Client: Which surface of the target does this antibody Fv cover? The target is a DNA-binding protein from Comamonadaceae, possibly just one domain of it.

Target: MSIDQNGEQAKASPSLDLETRTTIDTATAAFYFSRRPKTLNKWAVYGSGPLQPIRINGRLAWNVAEIRTILAGGSQ

Starting design: VH: EVQLLESGGGLVQPGGSLRLSCAASGFTFSSSNMMWVRQAPGKGLEWVSSINGKGNLIFYADTVKGRFTISRDNSKNTLYLQMNSLRAEDTAVYYCARLPESGGKLRSYWGQGTLVTVSS VL: QSALTQPASVSGSPGQSITISCTGTSSNNIEDEDVSWYQQHPGKAPKLMIYDNSNRASGVSNRFSGSKSGNTASLTISGLQAEDEADYYCSSILPDIPIVFGTGTKVTVL

Structure prediction before any mutation:
């Protein structure tokens, strides 16, 4: 059983600070952005939003390092 | 002036293949997300496939997955749709279109379409 | 079967206002989605009229307005003119479908 530092996210995903994967699925990425997964799907299809995914084994994959950069306010 | 011009439509027998082309001009093709949309005679619009500017992020409708392949050649400003294992229900006018950009971009452009008829 | 349902037809007399609805399903709800509207004259390609629920595309008359309330988007055409006679489609991104078009509405000017 995996428990994040805050205990609030023990259900499905660790907190972003505890995330060790290089890429994550759309549901997890949306959770970190506090957005619905459909918002991230819209970014992928329309080429909009702060981040674009890649496709690995037929599924969308989102880069965690890029997520951290965006959430830290590194967009300039 | 933005222009999209489809070609390659025609009459083909069931099980056959066609390759559609869409020549683009008047905008930066390589940074534009593109789609194919079809319309059967007397029917509504049906999205078929889309592709991002780089060509590495592609989506298909379930009705065509495995049979159709979208691609692009950014050096020729051309979008393609390879259609294999064609069926009668694929009969439609096929439009090439630039996807509208969310968040304030206001233009979406469509070609005039090319007719594909799948019949014995 | 489209996940976005529109009336098959709507009619009005010149100068009147008409409204075209576009309704999602419970599983493919549009309340939090951006909806676009397209106009299509016979034999022509669709033309974008409204994007992001309510913004008019460049060159589109202010007689066209879009709105959304809950799971229903609406296109209103005021001051109806003969040239408005066309088919109209809503479009959106839905959870299970990257891009969807509504069932379409034929507008007739009486």

Consultant: It covers a helix running through Lys38, Lys42, Ala44, Val45 and Tyr46, plus nearby Arg36, Pro53 and Arg55. VL brings acidic side chains to Arg36 and the lysines, while both chains pack around Val45 and Tyr46. Every structure and binding outcome here is computed, with nothing measured. Numbering is sequential along each chain.

Client: What does VH L99F do in CDR-H3?

Consultant: It is predicted to leave binding about the same. Phenylalanine packs against target Tyr46 as leucine does, and VH Asn33 adds contacts with Tyr46 and the Ala44 backbone. Either hydrophobic side chain seems to serve, and the starting design remains the current lead.

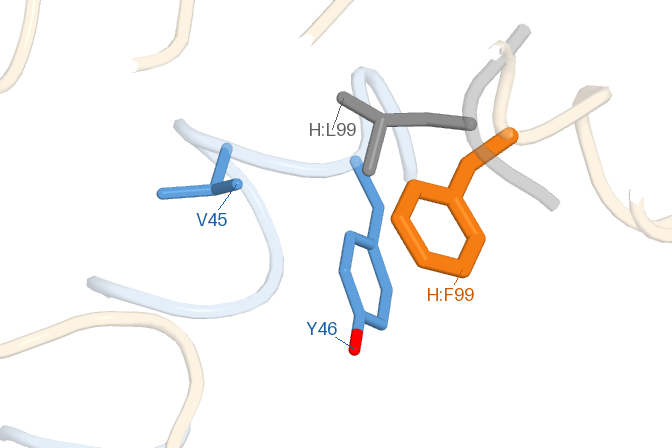
VH L99F is shown beside target Val45 and Tyr46, with the old side chain gray, the new one orange and target residues blue. Dashes in these pictures mark polar contacts in a single prediction; only those that persist from model to model count as bonds in the text.

Client: And VL I93K, in CDR-L3?

Consultant: That mutant is expected to be a weaker binder. Isoleucine rests against target Lys42 and Tyr46, whereas with lysine no reliable pose emerges. Putting a positive charge beside Lys42, in place of a hydrophobic contact, is the likely problem.

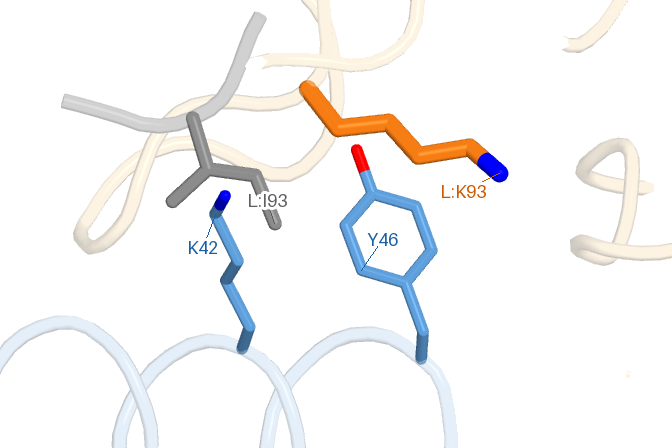
VL I93K is shown with target Lys42 and Tyr46.

Client: How about VH L57R + VH L99F + VL I93G?

Consultant: The combination is computed to be unfavorable, and its placement is uncertain. VH Leu57, in CDR-H2, normally lies against target Ala44 and Pro53. Arginine brings positive charge near Arg55, and glycine removes the side chain that meets Lys42 and Tyr46. As L99F is tolerated alone, suspicion falls on those other mutations.

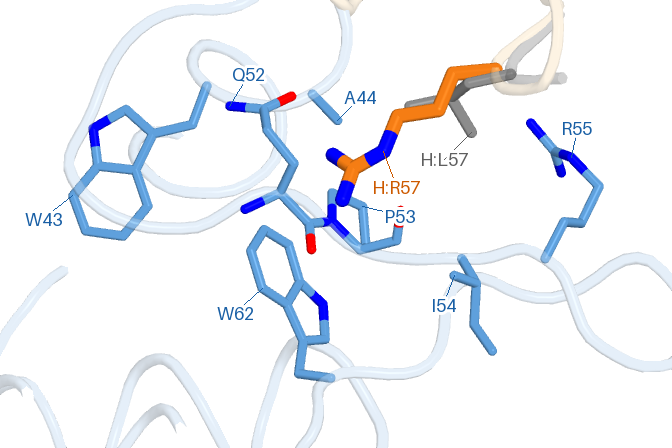
VH L57R, laid onto the earlier pose, appears with target Ala44, Pro53 and Arg55.

Client: What about VH S102G in CDR-H3?

Consultant: Predicted binding is essentially unchanged. Serine only grazes target Lys42 and Ser48, and glycine still brushes Ser48, while VL Ile99 picks up Tyr46. The hydroxyl apparently contributes little.

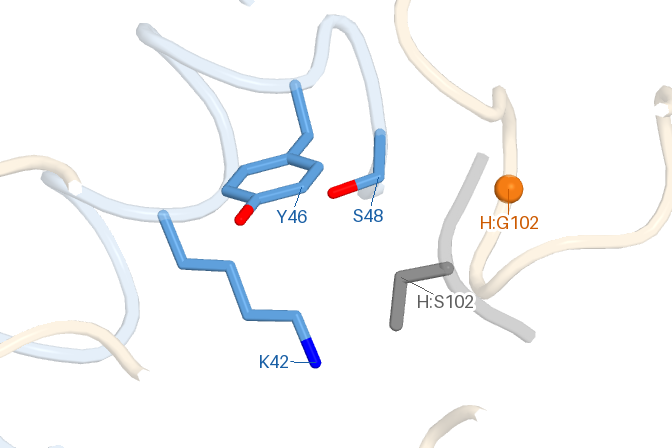
VH S102G is shown near target Lys42, Tyr46 and Ser48.

Client: What happens with VH L57Q + VH E101Y + VH R107E?

Consultant: Together they are predicted to weaken binding. Glutamine replaces the leucine on target Ala44 and Pro53 with a polar group, while CDR-H3 residues Glu101 and Arg107 have no stable target contact to lose. The mutant finds no dependable pose, so the cause stays unclear.

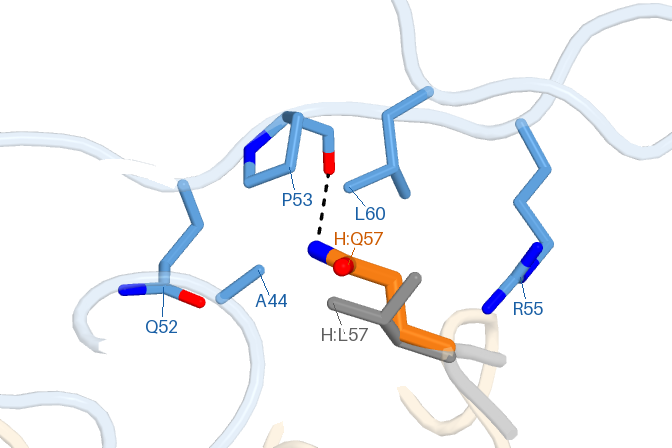
VH L57Q is shown with target Ala44, Pro53 and Arg55.

Client: And VH N33Y + VH S50Y + VH L57F?

Consultant: A weaker binder is expected, with no well-defined pose. VH Asn33, in CDR-H1, hydrogen-bonds to the backbone of target Val45, and VH Ser50 just reaches that same residue. Adding rings there and at 57 may crowd the helix and break the hydrogen bond, though no single mutation can be blamed.

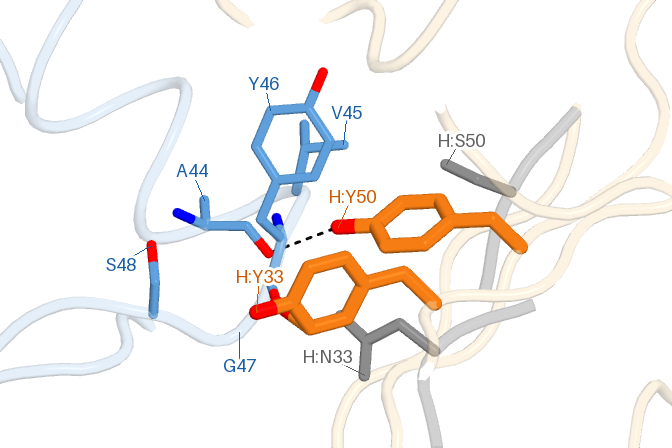
VH N33Y + VH S50Y are shown with target Ala44, Val45 and Tyr46.

Client: How does VL E33W fare in CDR-L1?

Consultant: It is computed to be roughly neutral. Glutamate's salt bridge to target Lys38 gives way to tryptophan packing on Lys38 and Asn41. VH Phe59 trades Ala44 for Arg55, and VH Asn33 gains Ala44 and Tyr46. The new contacts may offset the lost charge pair.

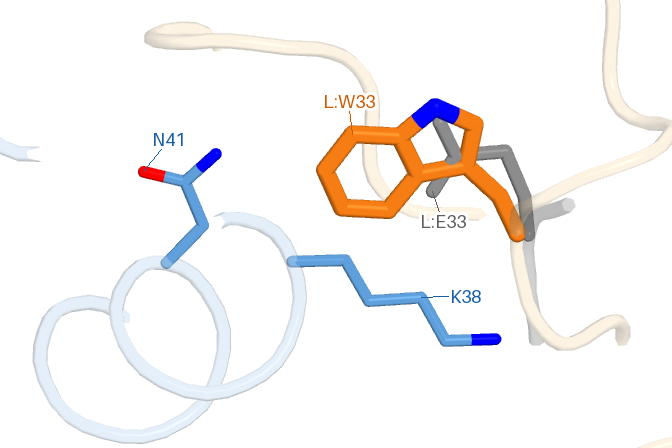
VL E33W appears with target Lys38 and Asn41, the old binder laid onto the new pose.

Client: What of VH I58G + VH P100Y + VL I93W?

Consultant: This mutant is expected to bind about as well as the current lead. VH 58 hydrogen-bonds to target Arg55 through its backbone, which glycine preserves. VH 100 only skims Tyr46 as either residue. Tryptophan keeps Lys42 and Tyr46 and adds Val45, while VH Asn33 and Met35 also reach Tyr46. VL 93 evidently has room for a larger hydrophobic group, at least in this combination.

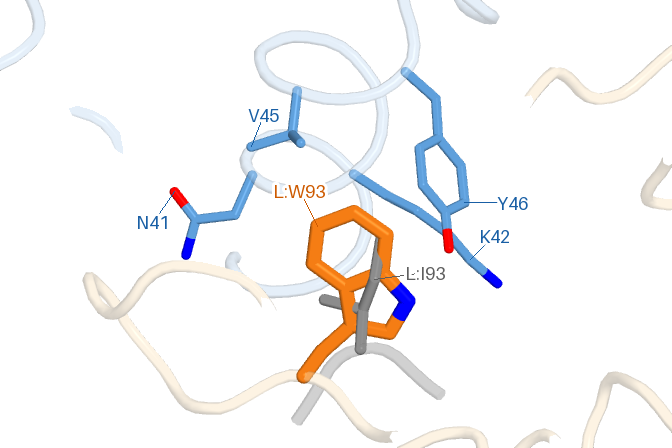
VL I93W is shown with target Lys42, Val45 and Tyr46.

Client: And VH S102R + VL D34N + VL I99T?

Consultant: These are computed to be unfavorable, leaving the pose unresolved. Asparagine removes the charge that VL Asp34 pairs with target Lys42, and arginine puts a positive charge near that lysine. Threonine makes the VL contact with Val45 smaller and more polar. Any of them could contribute.

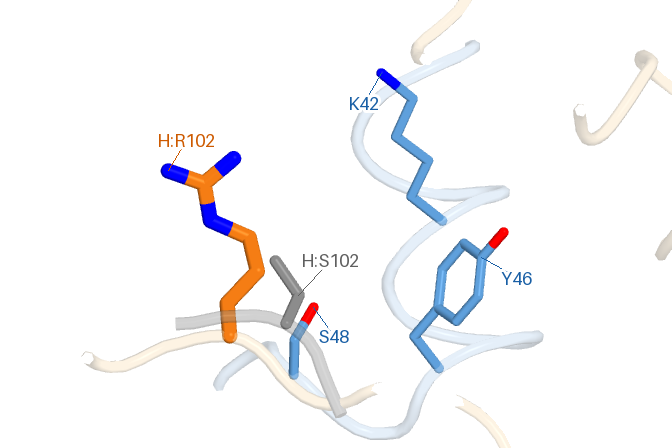
VH S102R is shown near target Lys42, Tyr46 and Ser48.

Client: What does VH L57E do?

Consultant: It is predicted to weaken binding. Leucine's contacts with target Ala44 and Pro53 are nonpolar, and glutamate yields no trustworthy pose. A carboxylate probably suits that patch poorly, even with Arg55 nearby.

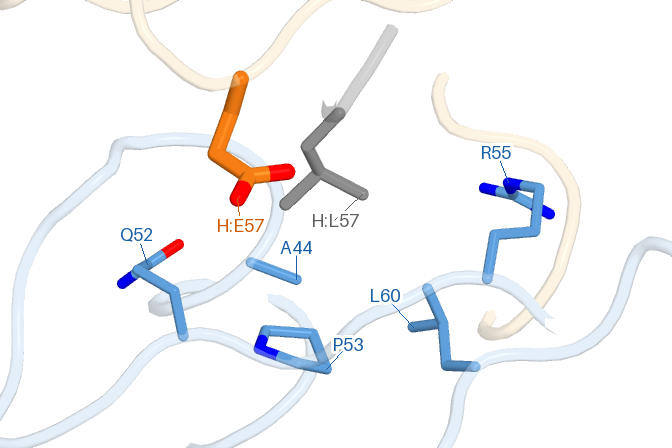
VH L57E is shown with target Ala44, Pro53 and Arg55.

Client: How about VH F59L + VL N29S + VL I93G?

Consultant: Expect a weaker binder, whose position on the target is uncertain. Each side chain shrinks: VH Phe59 covers target Ala44 and Val45, VL Asn29 grazes Lys38, and VL Ile93 meets Lys42 and Tyr46. Lost packing is a plausible cause. I93G also features in an earlier unfavorable mutant, but never alone.

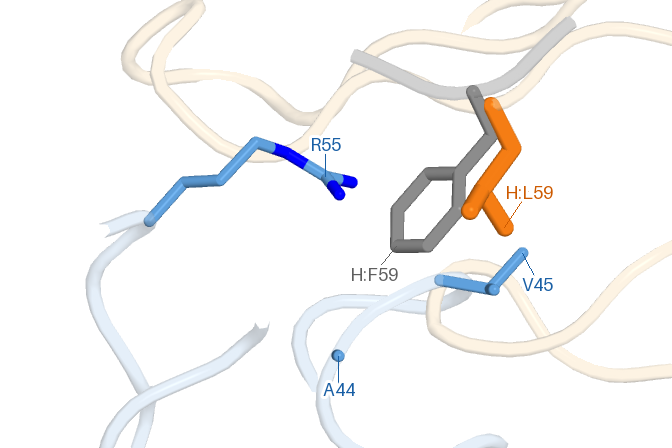
VH F59L, laid onto the earlier pose, appears with target Ala44, Val45 and Arg55.

Client: And VL N29D in CDR-L1?

Consultant: Little change in binding is predicted. Where asparagine hardly reaches target Lys38, aspartate forms a salt bridge with Arg36 and a backbone hydrogen bond with Lys38. The charges match, but these contacts bring no clear gain, perhaps because water competes for them.

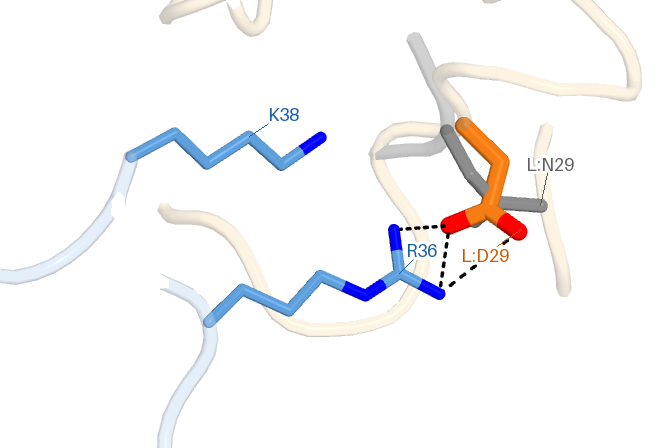
VL N29D appears with target Arg36 and Lys38, the old binder laid onto the new pose.

Client: What comes of VH L57Q + VH F59E + VH E101Y?

Consultant: They are predicted to strengthen binding greatly, and this mutant becomes the current lead. The pose shifts. VH Gln57 keeps target Pro53 but releases Ala44. VH Glu59 gives up phenylalanine's packing on Ala44 and Val45 to form a salt bridge with Arg55. VH Tyr101 lies against Tyr46 and Ser48, where glutamate has no steady partner.

VH Asn33 and Leu106 also gain Tyr46, and Asn33 bonds to the Ala44 backbone. The VH Ile58 hydrogen bond to Arg55 goes, as does the packing of VL Asp32 on Arg36 and VL Glu33 on Lys38. Pairing Arg55 while enclosing Tyr46 plausibly explains the gain. Since L57Q + E101Y is computed to be unfavorable alongside R107E, context matters, and no mutation earns sole credit.

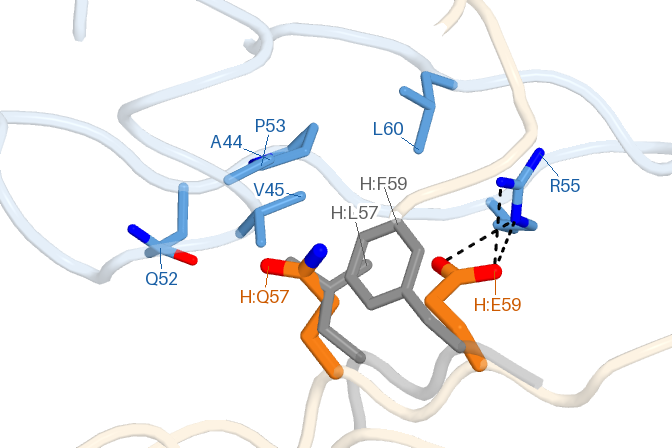
VH L57Q + VH F59E are shown with target Ala44, Val45, Pro53 and Arg55.

Client: What does VL D32E do in CDR-L1?

Consultant: It is computed to make little difference, so the current lead stands. Aspartate's salt bridge with target Arg36 disappears, and the longer glutamate merely brushes Lys38. That bridge seems dispensable.

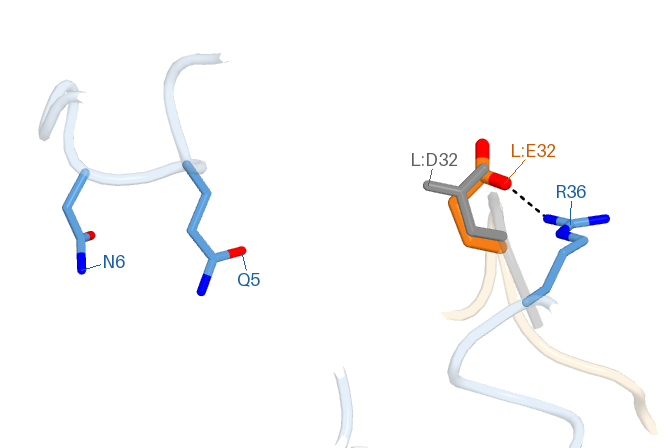
VL D32E is shown with target Gln5, Asn6 and Arg36.

Client: And VL D52Y in CDR-L2?

Consultant: It is expected to be a much weaker binder. Aspartate forms a salt bridge with target Lys42, and with tyrosine no convincing pose remains. This lone mutation suggests the site needs a compact acid, though lost charge and added bulk cannot be separated.

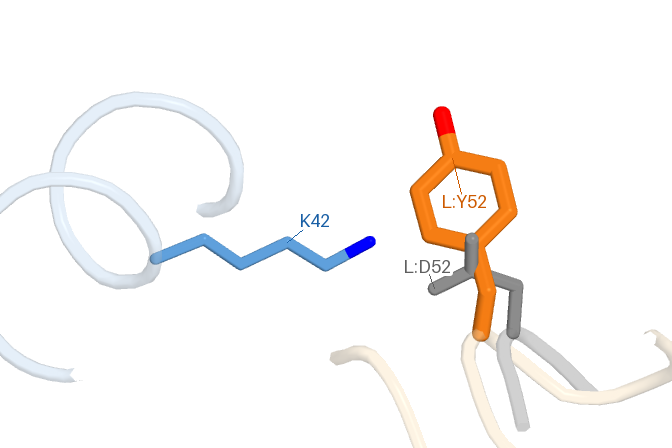
VL D52Y, laid onto the earlier pose, appears with target Lys42.

Client: How about VH N52L + VH L106I + VL D96T?

Consultant: Binding is predicted to weaken sharply, and the mutant has no settled pose. In the current lead, VH Asn52 lightly contacts target Gln52, VH Leu106 packs against Tyr46, and VL Asp96 sits at the fringe of Arg55 and Arg59. Losing an amide, changing the branching against Tyr46 or removing an acid near arginines could each matter.

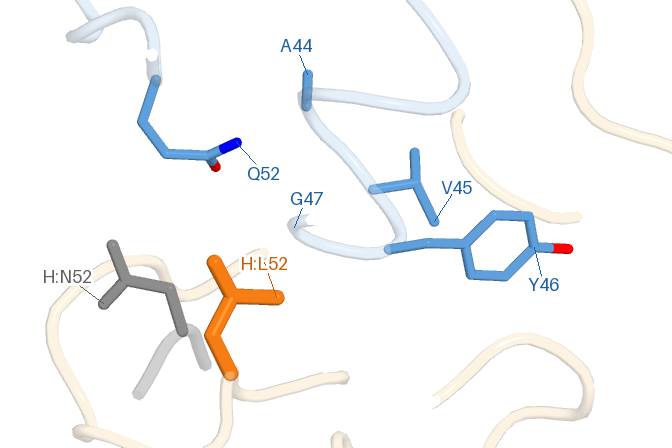
VH N52L is shown with target Val45, Tyr46 and Gln52.

Client: What about VL L94G in CDR-L3?

Consultant: It is computed to be favorable and is carried into the current lead. Leucine scarcely reaches target Asn41, and glycine makes no lasting contact, so these contacts do not explain the gain. Glycine may let the loop settle differently.

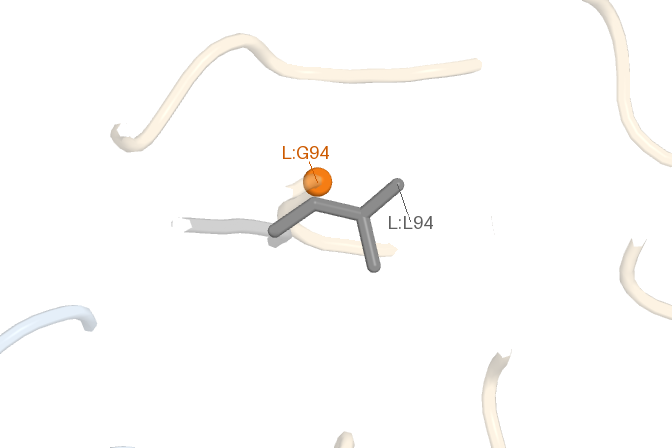
VL L94G is shown with no target residue close enough to draw.

Client: And VH Q57F?

Consultant: That mutant is expected to be a weaker binder than the current lead. Glutamine packs on target Pro53, while phenylalanine also reaches Ala44, Ile54 and Leu60. VH Pro100 gains Tyr46 and VL Ile97 gains Val45, but VH Leu106 loses Tyr46. The ring may disturb the fit elsewhere, so broader contact need not help.

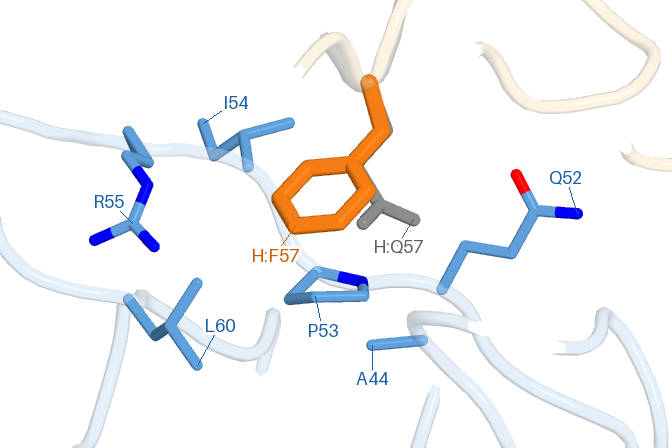
VH Q57F is shown with target Ala44, Pro53, Ile54 and Leu60.

Client: Which design comes out best overall?

Consultant: The one with VH L57Q + VH F59E + VH E101Y + VL L94G. It is predicted to bind far more strongly than the start, with moderate confidence in the modelled interface.

Final design: VH: EVQLLESGGGLVQPGGSLRLSCAASGFTFSSSNMMWVRQAPGKGLEWVSSINGKGNQIEYADTVKGRFTISRDNSKNTLYLQMNSLRAEDTAVYYCARLPYSGGKLRSYWGQGTLVTVSS VL: QSALTQPASVSGSPGQSITISCTGTSSNNIEDEDVSWYQQHPGKAPKLMIYDNSNRASGVSNRFSGSKSGNTASLTISGLQAEDEADYYCSSIGPDIPIVFGTGTKVTVL

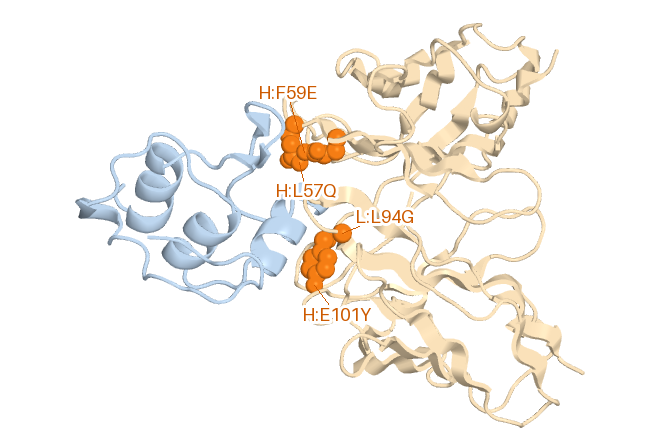
The whole final complex has the target in pale blue, the binder in pale orange and side chains that differ from the start as orange spheres.

Client: So what does this target want from a binder?

Consultant: The predictions favor hydrophobic cover on the helix, with acids meeting the basic residues around it. VH Leu99, Tyr101 and Leu106 surround target Tyr46, VL Ile93 and Ile99 cover Val45, and VL Ile97 meets Asn41 and Leu60. Small amides supply hydrogen bonds, from VH Asn33 to the Ala44 and Val45 backbone and from VH Asn52 to target Gln52.

Target Lys42 pairs with VL Asp52 and Asp34, the latter also reaching Lys38, while Arg55 pairs with VH Glu59 and VL Asp96. Extra charge pairing at Arg36 offers little. The predictions favor glycine at VL 94 and, in the final pose, glutamine over phenylalanine at VH 57. They argue against a charge at VH 57, lysine at VL 93, and replacing the acid at VL 52 with a bulky neutral ring.